# Side-chain substitutions in a minibinder against a SocA-like Panacea domain

The site addressed here, on an antitoxin SocA-like Panacea domain-containing protein, poses a mixed chemical problem. Its largely helical surface presents aromatic and aliphatic side chains alongside acidic residues and arginines, so a binder must cover nonpolar surface while leaving nearby charges paired or exposed to water. The binder is a 79-residue miniprotein that meets this surface with two helices. All structures and effects below come from a structure prediction model rather than from measurement, and real binding may differ.

Target sequence: MEQSPQNISGFDITDVANWFLVKEPIQHKKLQKLCYYAVAWHYTLLDAPVCQNDEFQAWVHGPVNRKLFDKYKNKKWLPISKISEADVPEFDVLSEEVLEFVWESYGDSSGDRLERISHNEDPWKNARGTLRPKENSENVISVDDMKRFYGALFESAQLV

Starting binder sequence: GEARRQRYIVLAKGFIVAITADIEGLDRELAEVVADHEAGGPMSDEDYEADVKDYKDTRALLLVRKARLQRMLRELQAQ

Computed backbone of the complex, before any changes:
Amino acid sequence: MEQSPQNISGFDITDVANWFLVKEPIQHKKLQKLCYYAVAWHYTLLDAPVCQNDEFQAWVHGPVNRKLFDKYKNKKWLPISKISEADVPEFDVLSEEVLEFVWESYGDSSGDRLERISHNEDPWKNARGTLRPKENSENVISVDDMKRFYGALFESAQLV
Amino acid sequence: GEARRQRYIVLAKGFIVAITADIEGLDRELAEVVADHEAGGPMSDEDYEADVKDYKDTRALLLVRKARLQRMLRELQAQ
């Protein structure tokens, strides 16, 4: 308690991606959305980043991390290969619990379906602002909007 | 232990509400797709029916995920 986690994580967005890839091969678009929800829920639930290089942009087809895009763009629609568990660092317990619940909540959905879901959520919509539906954008999705939107949902659940 | 169990109860409740909100968002989006087609939108009947099916399939998957979390919650609360 005397030393809190810094807002600088020792993990990278690629470590988060690899955590999901231990489960199964995953198409790039789906992996992007899973990583987005991991980052968003981690900020919401733990008020700290899960990893470095965690910026997502509000692209036409939903949230996209540029580093992951550059790494996997050559896969196009082919699944990214499964990763050995030995190649994934151990996240701390609370972070891993968030990742596991993201997987339980979103892991069975295709990337196209997760795109549809993200399009109906404030963080992506607010970053798009007044842009036309097919207008390209590198607008950053706000961490404050993530915390506000997902936090309101989460708090409402605790009143039941 | 007990602390982990309590954290998982809180998480399950929260993600159940989040999935429920996602279902509501999909329902609103589907209603717009239907309304646009009935108003004479450019989508062919075949493409429209495929799109509607995809919305319904996505909704069905969200219901499965919601049920899985609800089962987890019941098991955690019974311990």
């Amino acid at each position: 308690m005397e030393q809190s986690p810094q807002n600088i994580s020792g993990f990278d967005i690629t470590d988060v991606a690899n955590w999901f890839l231990v489960k199964e091969p995953i198409q790039h678009k789906k992996l992007q959305k899973l990583c987005y929800y991991a980052v968003a829920w981690h900020y919401t639930l733990l008020d700290a980043p899960v990893c470095q290089n965690d910026e997502f942009q509000a692209w036409v087809h939903g949230p996209v991390n540029r580093k992951l895009f550059d790494k996997y763009k050559n896969k196009k629609w082919l699944p990214i290969s499964k990763i050995s568990e030995a190649d994934v660092p151990e996240f701390d317990v609370l972070s891993e619990e968030v990742l596991e619940f993201v997987w339980e909540s979103y892991g069975d959905s295709s990337g196209d379906r997760l795109e549809r879901i993200s399009h109906n959520e404030d963080p992506w919509k607010n970053a798009r602002g007044t842009l036309r539906p097919k207008e390209n954008s590198e607008n950053v999705i706000s961490v404050d909007d993530m915390k506000r939107f997902y936090g309101a949902l989460f708090e409402s659940a605790q009143l039941v | 232990g007990e602390a982990r169990r309590q954290r998982y109860i809180v998480l399950a409740k929260g993600f159940i509400v989040a999935i429920t909100a996602d279902i509501e968002g999909l329902d609103r989006e589907l209603a717009e797709v239907v309304a646009d087609h009935e108003a004479g939108g450019p989508m062919s009947d075949e493409d429209y029916e495929a799109d509607v099916k995809d919305y319904k399939d996505t909704r069905a998957l969200l219901l499965v995920r919601k049920a899985r979390l609800q089962r987890m919650l019941r098991e955690l609360q019974a311990q």

In the starting complex, binder helix 1 places F15 among target W41, L45, F101, V102 and S105. Helix 2 brings binder D51, D54 and D57 up to target R113 and R116. Each step is compared with the baseline, the best design up to that point.

## Step 1: V10Q and T58W

Together, V10Q in helix 1 and T58W in helix 2 are predicted to destabilize the complex. Binder V10 originally rests against target F154 and makes a backbone hydrogen bond to Q158, while binder T58 contacts and hydrogen bonds to target R113. The variant adopts a different pose, in which neither new residue keeps a steady contact. The effects of the two substitutions cannot be separated, and the starting design remains the baseline.

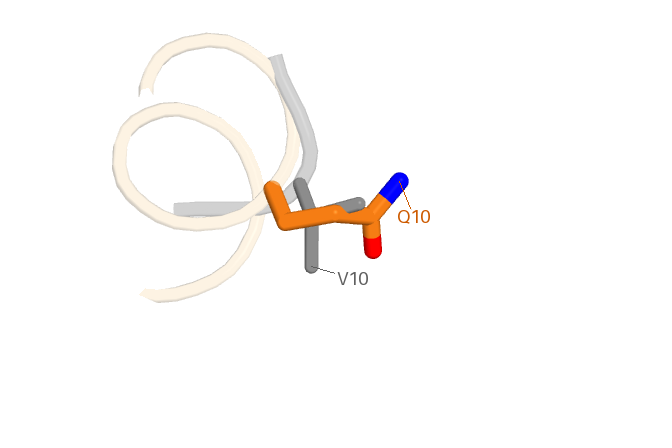
V10Q with the old binder laid onto the new pose, the old side chain gray and the new one orange; target residues, blue in close-ups, are too distant to appear here. In every panel, a dashed line is a polar contact in that particular model; the discussion ignores those that don't recur across predictions.

## Step 2: Y8N and V10Q

With Y8N and V10Q, predicted affinity falls sharply. Binder Y8 lies against target E97 and F101, whereas N8 touches target L94 in an altered pose, and Q10 again has no lasting partner. Replacing an aromatic ring and a branched hydrocarbon with amides plausibly removes nonpolar surface that seats this end of helix 1. Neither substitution is kept.

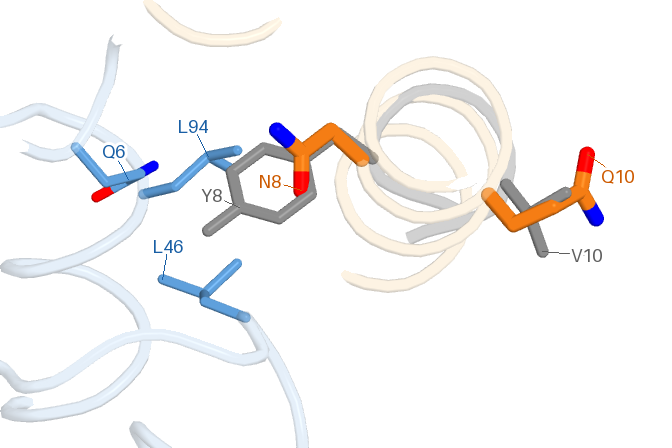
Y8N and V10Q with target Q6, L46 and L94, the old binder laid onto the new pose.

## Step 3: Y55I and R71A

The helix 2 pair Y55I and R71A is predicted to stabilize the complex substantially. Binder Y55 lies along target R116 and hydrogen bonds to it; I55 keeps only the packing. Binder E29 gains a salt bridge with that arginine, while binder T58 loses its hydrogen bond to target R113. Position 71 has no steady target contact as either arginine or alanine.

One interpretation is that the smaller isoleucine supports the arginine's hydrocarbon stem while leaving its charged tip free to pair with a carboxylate. Alanine also favors helix formation, however, so the gain belongs to the pair. Both substitutions enter the baseline.

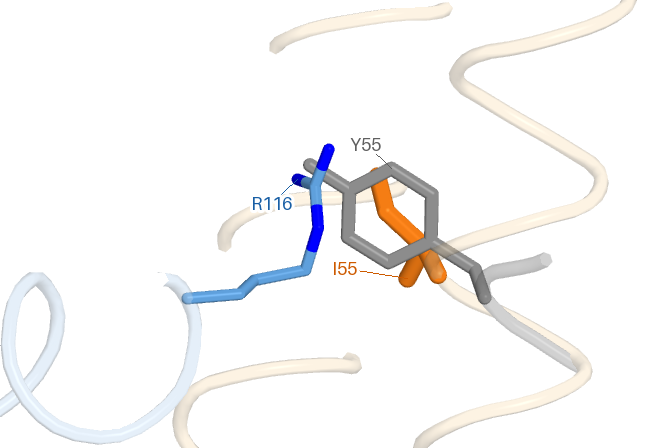
Y55I beside target R116.

## Step 4: L62W

L62W leaves predicted affinity about the same. In helix 2, L62 touches target I117, and the larger tryptophan also reaches target S109 and L114. Binder L26 gains contact with I117 as binder T58 loses it, and binder D54 forms a salt bridge with target R113. The indole appears to fit, but the redistributed packing brings no net benefit, and L62 stays.

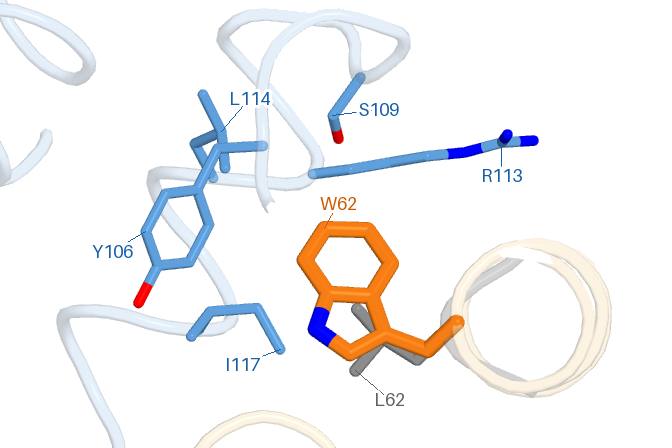
L62W among target Y106, S109, R113, L114 and I117.

## Step 5: Y8R and E29D

Predicted affinity falls when Y8R and E29D are combined in helix 1. Binder R8 still touches target F101 and replaces the tyrosine's hydrogen bond to target E100 with a salt bridge, but no longer contacts E97. Binder D29 retains the salt bridge to target R116 while losing the glutamate's packing against it and the hydrogen bond to target N120. Either the missing ring or the shorter reach of aspartate could outweigh the added charge pair. The baseline is unchanged.

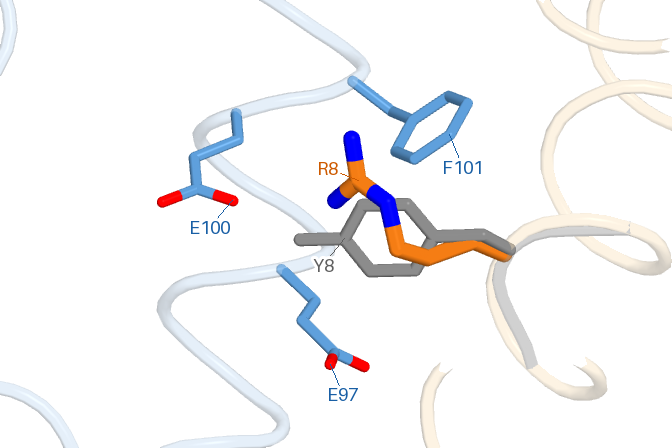
Y8R with target E97, E100 and F101.

## Step 6: V10L

V10L has little effect on the predicted stability of the complex. Leucine preserves the backbone hydrogen bond to target Q158 and leans against that residue instead of target F154, while binder R65 picks up contact with target E104. This looks like an even exchange of neighbors, and V10 is retained.

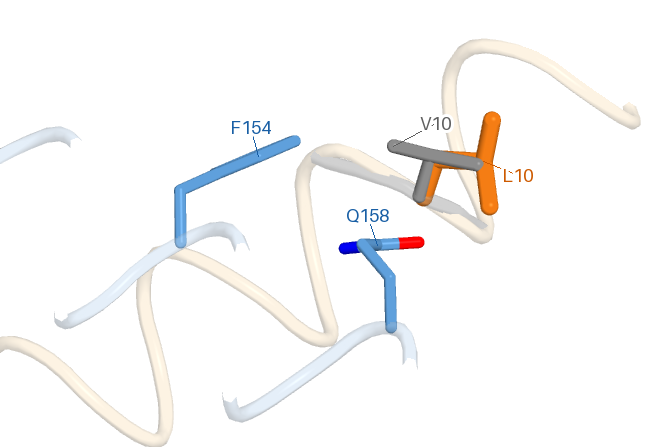
V10L with target F154 and Q158.

## Step 7: L11I and V17A

After L11I and V17A, both in helix 1, predicted affinity is essentially level. Binder I11 adds target L45 to the existing contact with F101, whereas A17 keeps target L153 but no longer reaches A157. Binder V10, A12 and F15 gain contacts with target Q158, F101 and Y106, respectively. The substitutions may each be neutral or may offset one another, and neither is carried forward.

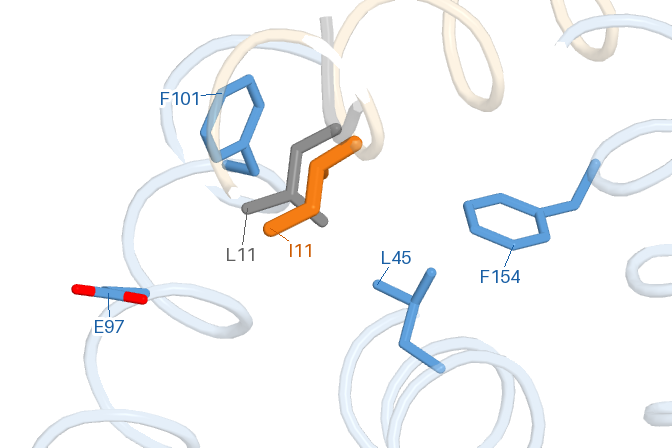
L11I among target L45, E97, F101 and F154.

## Step 8: G14Y

G14Y is predicted neither to stabilize nor to destabilize the complex appreciably. G14, in helix 1, only grazes target F154, A157 and Q158, while tyrosine settles against target W41, L45 and F154. Binder L11 gains target E97 and binder F15 gains target Y106. Against this, binder V10 loses its contact with target F154 and its hydrogen bond to Q158, and binder M72 parts from target E104. Accommodating the large ring may cost as much as it returns, so the baseline stands.

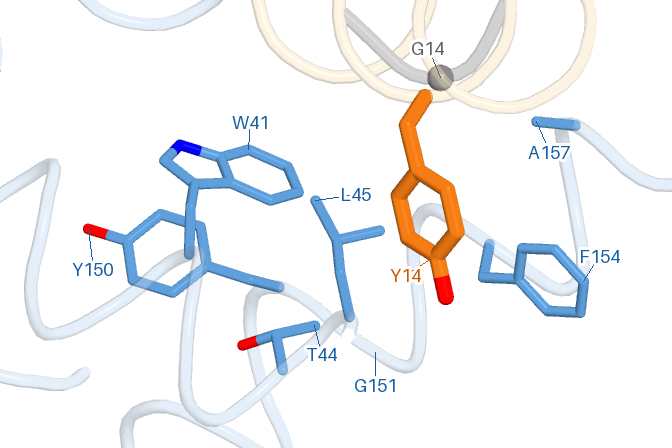
G14Y with nearby target residues, including W41, L45, F154 and A157.

## Step 9: G14T

With G14T, predicted affinity rises. Where glycine offers no side chain, threonine meets target W41 and F154. Binder L11 and F15 again gain target E97 and Y106, and V10 again loses its backbone hydrogen bond, but the packing of binder V10 and M72 survives. A compact side chain therefore seems to fill the space beside the target's aromatic rings with less disturbance than tyrosine causes. G14T joins the baseline.

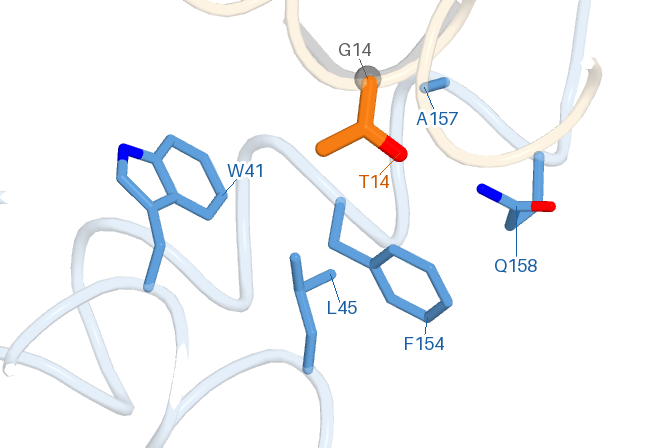
G14T with target W41, L45, F154, A157 and Q158.

## Step 10: R7Y and F15M

R7Y with F15M is predicted to destabilize the complex severely. Binder R7 touches target L94 and forms a salt bridge with E97; Y7 merely rests against E97. Binder F15 contacts target W41, F101, V102, S105 and Y106, of which M15 retains only F101 and S105. Binder Y8 also loses target E97 and F101, and binder L11 loses E97. The pattern suggests a general loosening of helix 1, though the shares due to the lost charge and the lost ring are unresolved. Both substitutions are dropped.

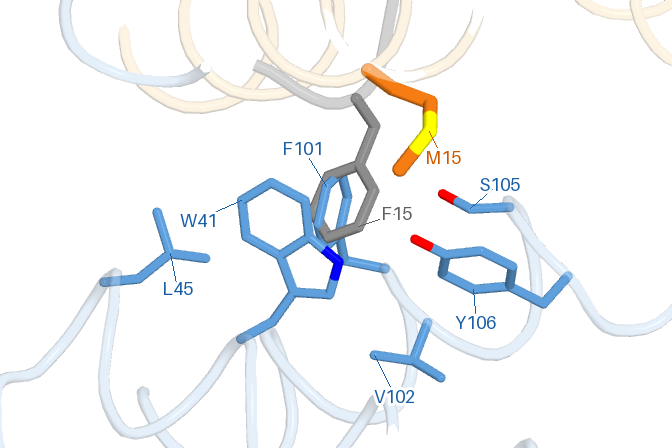
F15M among target W41, L45, F101, V102, S105 and Y106.

## Step 11: R65V

R65V, in helix 2, is predicted to stabilize the complex. The arginine lies against target S105, Y106 and D108, forms a salt bridge with D108, and hydrogen bonds to S109 and the S105 backbone. Valine touches only S105, which binder I19 now also reaches, and binder V10 loses contact with target F154.

The contacts alone do not explain the gain. Possibly the arginine's polar bonds fail to repay the cost of ordering a long side chain and removing water from its charge. R65V is carried forward.

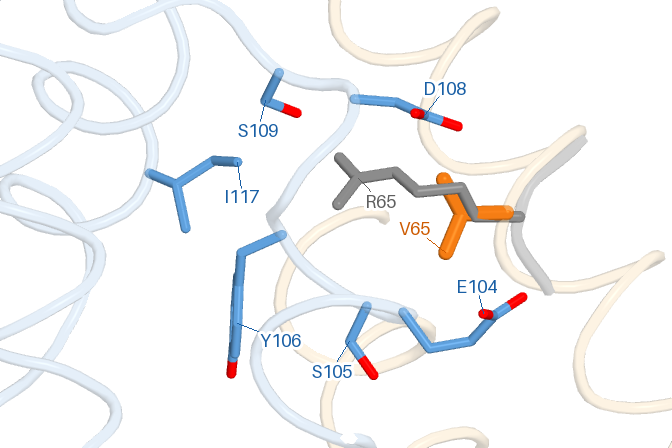
R65V with target E104, S105, Y106, D108, S109 and I117.

## Step 12: V17L

Predicted affinity hardly moves with V17L. Valine sits against target L153 and A157, leucine against S156 and A157, and binder V10 regains target F154. Together with step 7, this suggests that position 17 tolerates nonpolar side chains of different sizes. The baseline keeps V17.

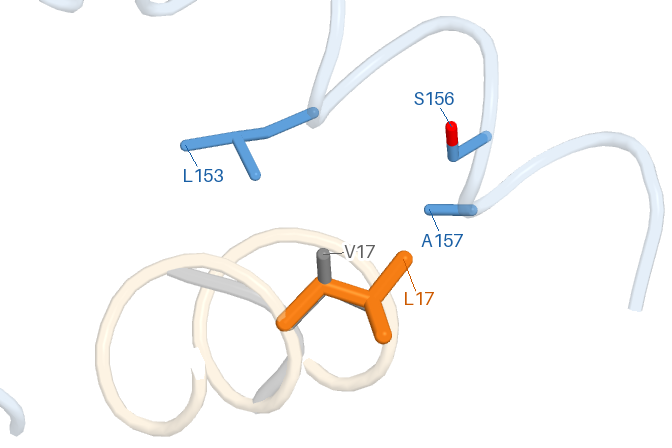
V17L with target L153, S156 and A157.

## Step 13: D22N and T58F

Combining D22N and T58F yields no clear change in predicted affinity. In helix 1, D22 touches target I117 and sits near the like charge of target E121; N22 keeps the contact and hydrogen bonds to E121. Binder F58 adds target S109 to the threonine's contacts with R113 and I117. Meanwhile, binder L61 and L62 lose target S109 and I117, respectively, and binder D54 switches its salt bridge from target R116 to R113. Relieving the apparent repulsion brings no evident benefit in this combination, and neither substitution is adopted.

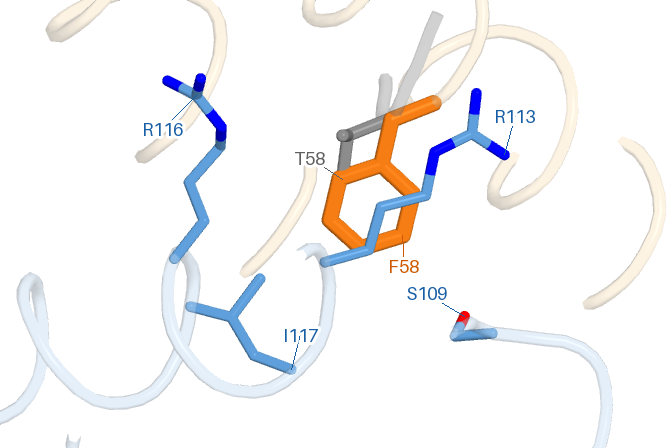
T58F with target S109, R113, R116 and I117.

## Step 14: G25L

G25L leaves the predicted stability much as it is. This helix 1 glycine only brushes target N120, whereas leucine makes definite contact. Binder E29 also settles against N120, and binder A21 against target L153. Covering a polar amide with leucine may offer little hydrophobic gain, and G25 remains.

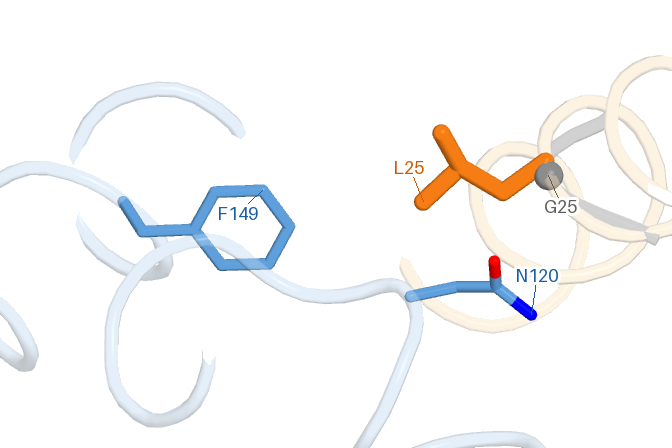
G25L near target N120 and F149.

## Step 15: F15R

F15R causes a steep fall in predicted affinity. Arginine keeps contact with target F101 and S105 and forms a salt bridge with E104, but gives up target W41, L45, V102 and Y106. Binder Y8, L11 and I19 also lose contacts. As with methionine in step 10, a flexible chain fails to cover the surface that the ring occupies. This single substitution supports the inference that F15 is a hydrophobic anchor, and the baseline retains it.

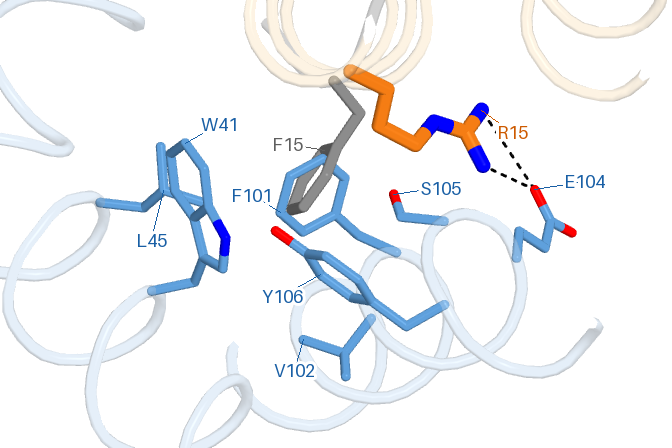
F15R among target W41, L45, F101, V102, E104, S105 and Y106.

## Step 16: T58V

With T58V, predicted affinity is effectively unchanged. Valine contacts target R113 and I117 just as threonine does. The two residues have nearly the same branched shape, which suggests that the hydroxyl contributes little in this baseline. T58 stays.

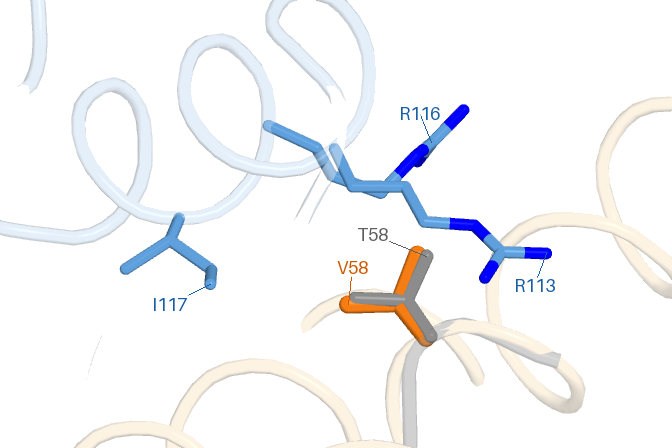
T58V with target R113, R116 and I117.

## Step 17: T58Q

T58Q is predicted to destabilize the complex greatly. Threonine lies against target R113 and I117, but the glutamine variant cannot be placed reliably on the target, so no new contacts are available to explain the result. A long polar amide may be poorly suited to the nonpolar surface of I117, although this is conjecture. The substitution is rejected.

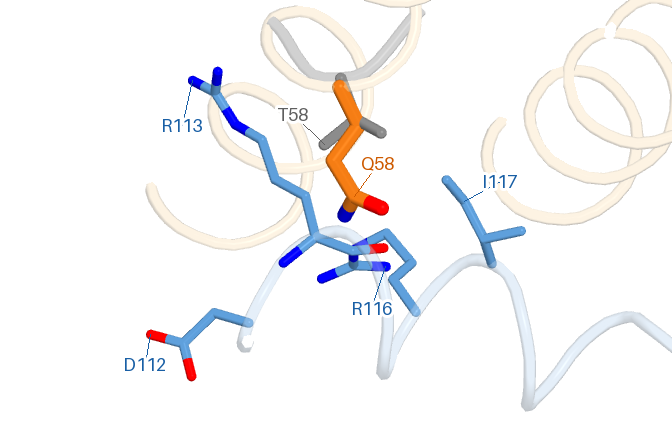
T58Q laid onto the earlier design's pose, with target D112, R113, R116 and I117.

## Step 18: T58F

On its own, T58F has about the same predicted affinity as the baseline. As in step 13, the ring reaches target S109 as well as R113 and I117, binder L61 and L62 lose contacts, and binder D54 turns from target R116 to R113. Binder V10 also regains target F154. Phenylalanine seems to take over surface that its neighbors otherwise cover, and its tolerance argues against size alone as the difficulty with glutamine. T58 is retained.

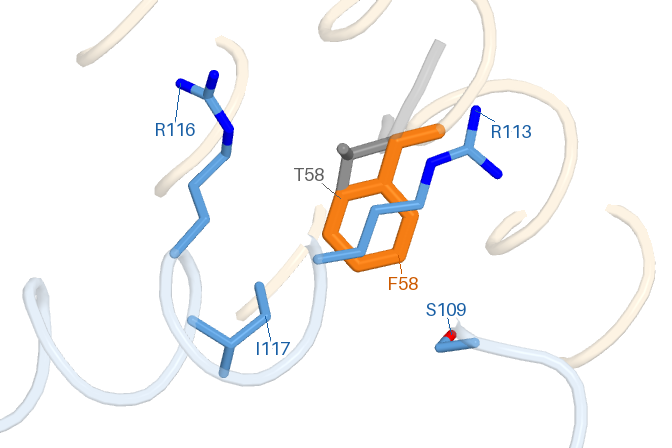
T58F beside target S109, R113, R116 and I117.

## Step 19: D54N and D57P

Predicted affinity falls markedly with D54N and D57P. In the baseline, binder D54 forms a salt bridge with target R116, and D57 makes only glancing contact with target R113. The variant has no dependable modelled pose, so any explanation rests on general chemistry. It removes negative charge opposite the arginines and inserts proline, which lacks a backbone amide hydrogen, into helix 2. Either change could be responsible, and neither is kept.

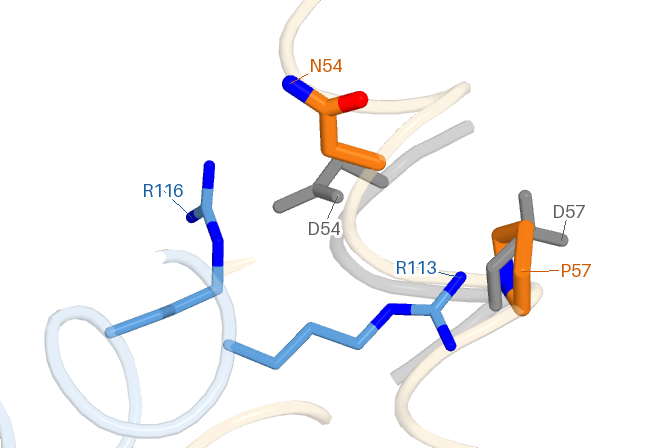
D54N and D57P laid onto the earlier design's pose, with target R113 and R116.

## The resulting design

The best design of the series carries G14T, Y55I, R65V and R71A. Its predicted affinity is far above that of the start, and its interface is modelled with confidence.

Final binder sequence: GEARRQRYIVLAKTFIVAITADIEGLDRELAEVVADHEAGGPMSDEDYEADVKDIKDTRALLLVVKARLQAMLRELQAQ

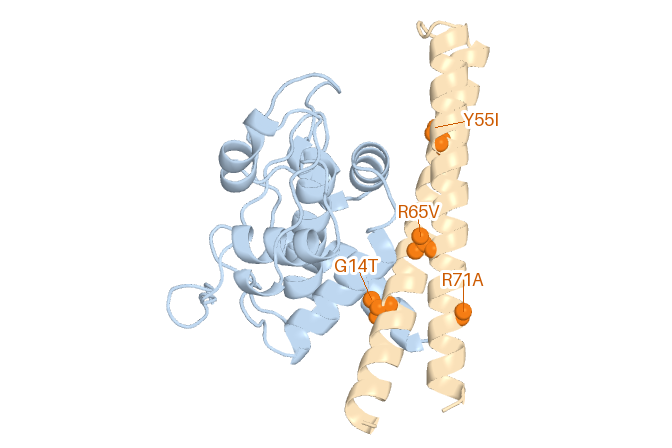
The whole final complex, with the target pale blue, the binder pale orange and the side chains that differ from the start as orange spheres.

## What the predictions favor at this site

On helix 1, the predictions favor phenylalanine at binder position 15, set into the target patch around W41, L45, F101, V102 and Y106. Beside it, a compact threonine at position 14 improves on glycine, whereas tyrosine does not. Binder R7, Y8 and L11 extend the interface over target L94, E97 and F101. Keeping the charge at 7 and the ring at 8 appears preferable, although both are changed only alongside other positions.

Around target R116, the favored arrangement combines the carboxylates of binder E29, D51 and D54 with an aliphatic residue at 55, with the caveat that Y55I is assessed only together with R71A. Binder position 58, facing target R113 and I117, accepts threonine, valine or phenylalanine. At position 65, opposite target S105, valine is preferred to arginine despite making fewer polar bonds.

The predictions disfavor arginine at 15 and glutamine at 58. Less directly, they argue against methionine at 15, amides at 8 and 10, and loss of acidic charge combined with proline in helix 2. Extra bulk at 10, 17, 25 or 62 brings no clear gain. Overall, they favor an intact aromatic anchor, compact side chains around it and acidic partners for target R116, rather than added contacts for their own sake.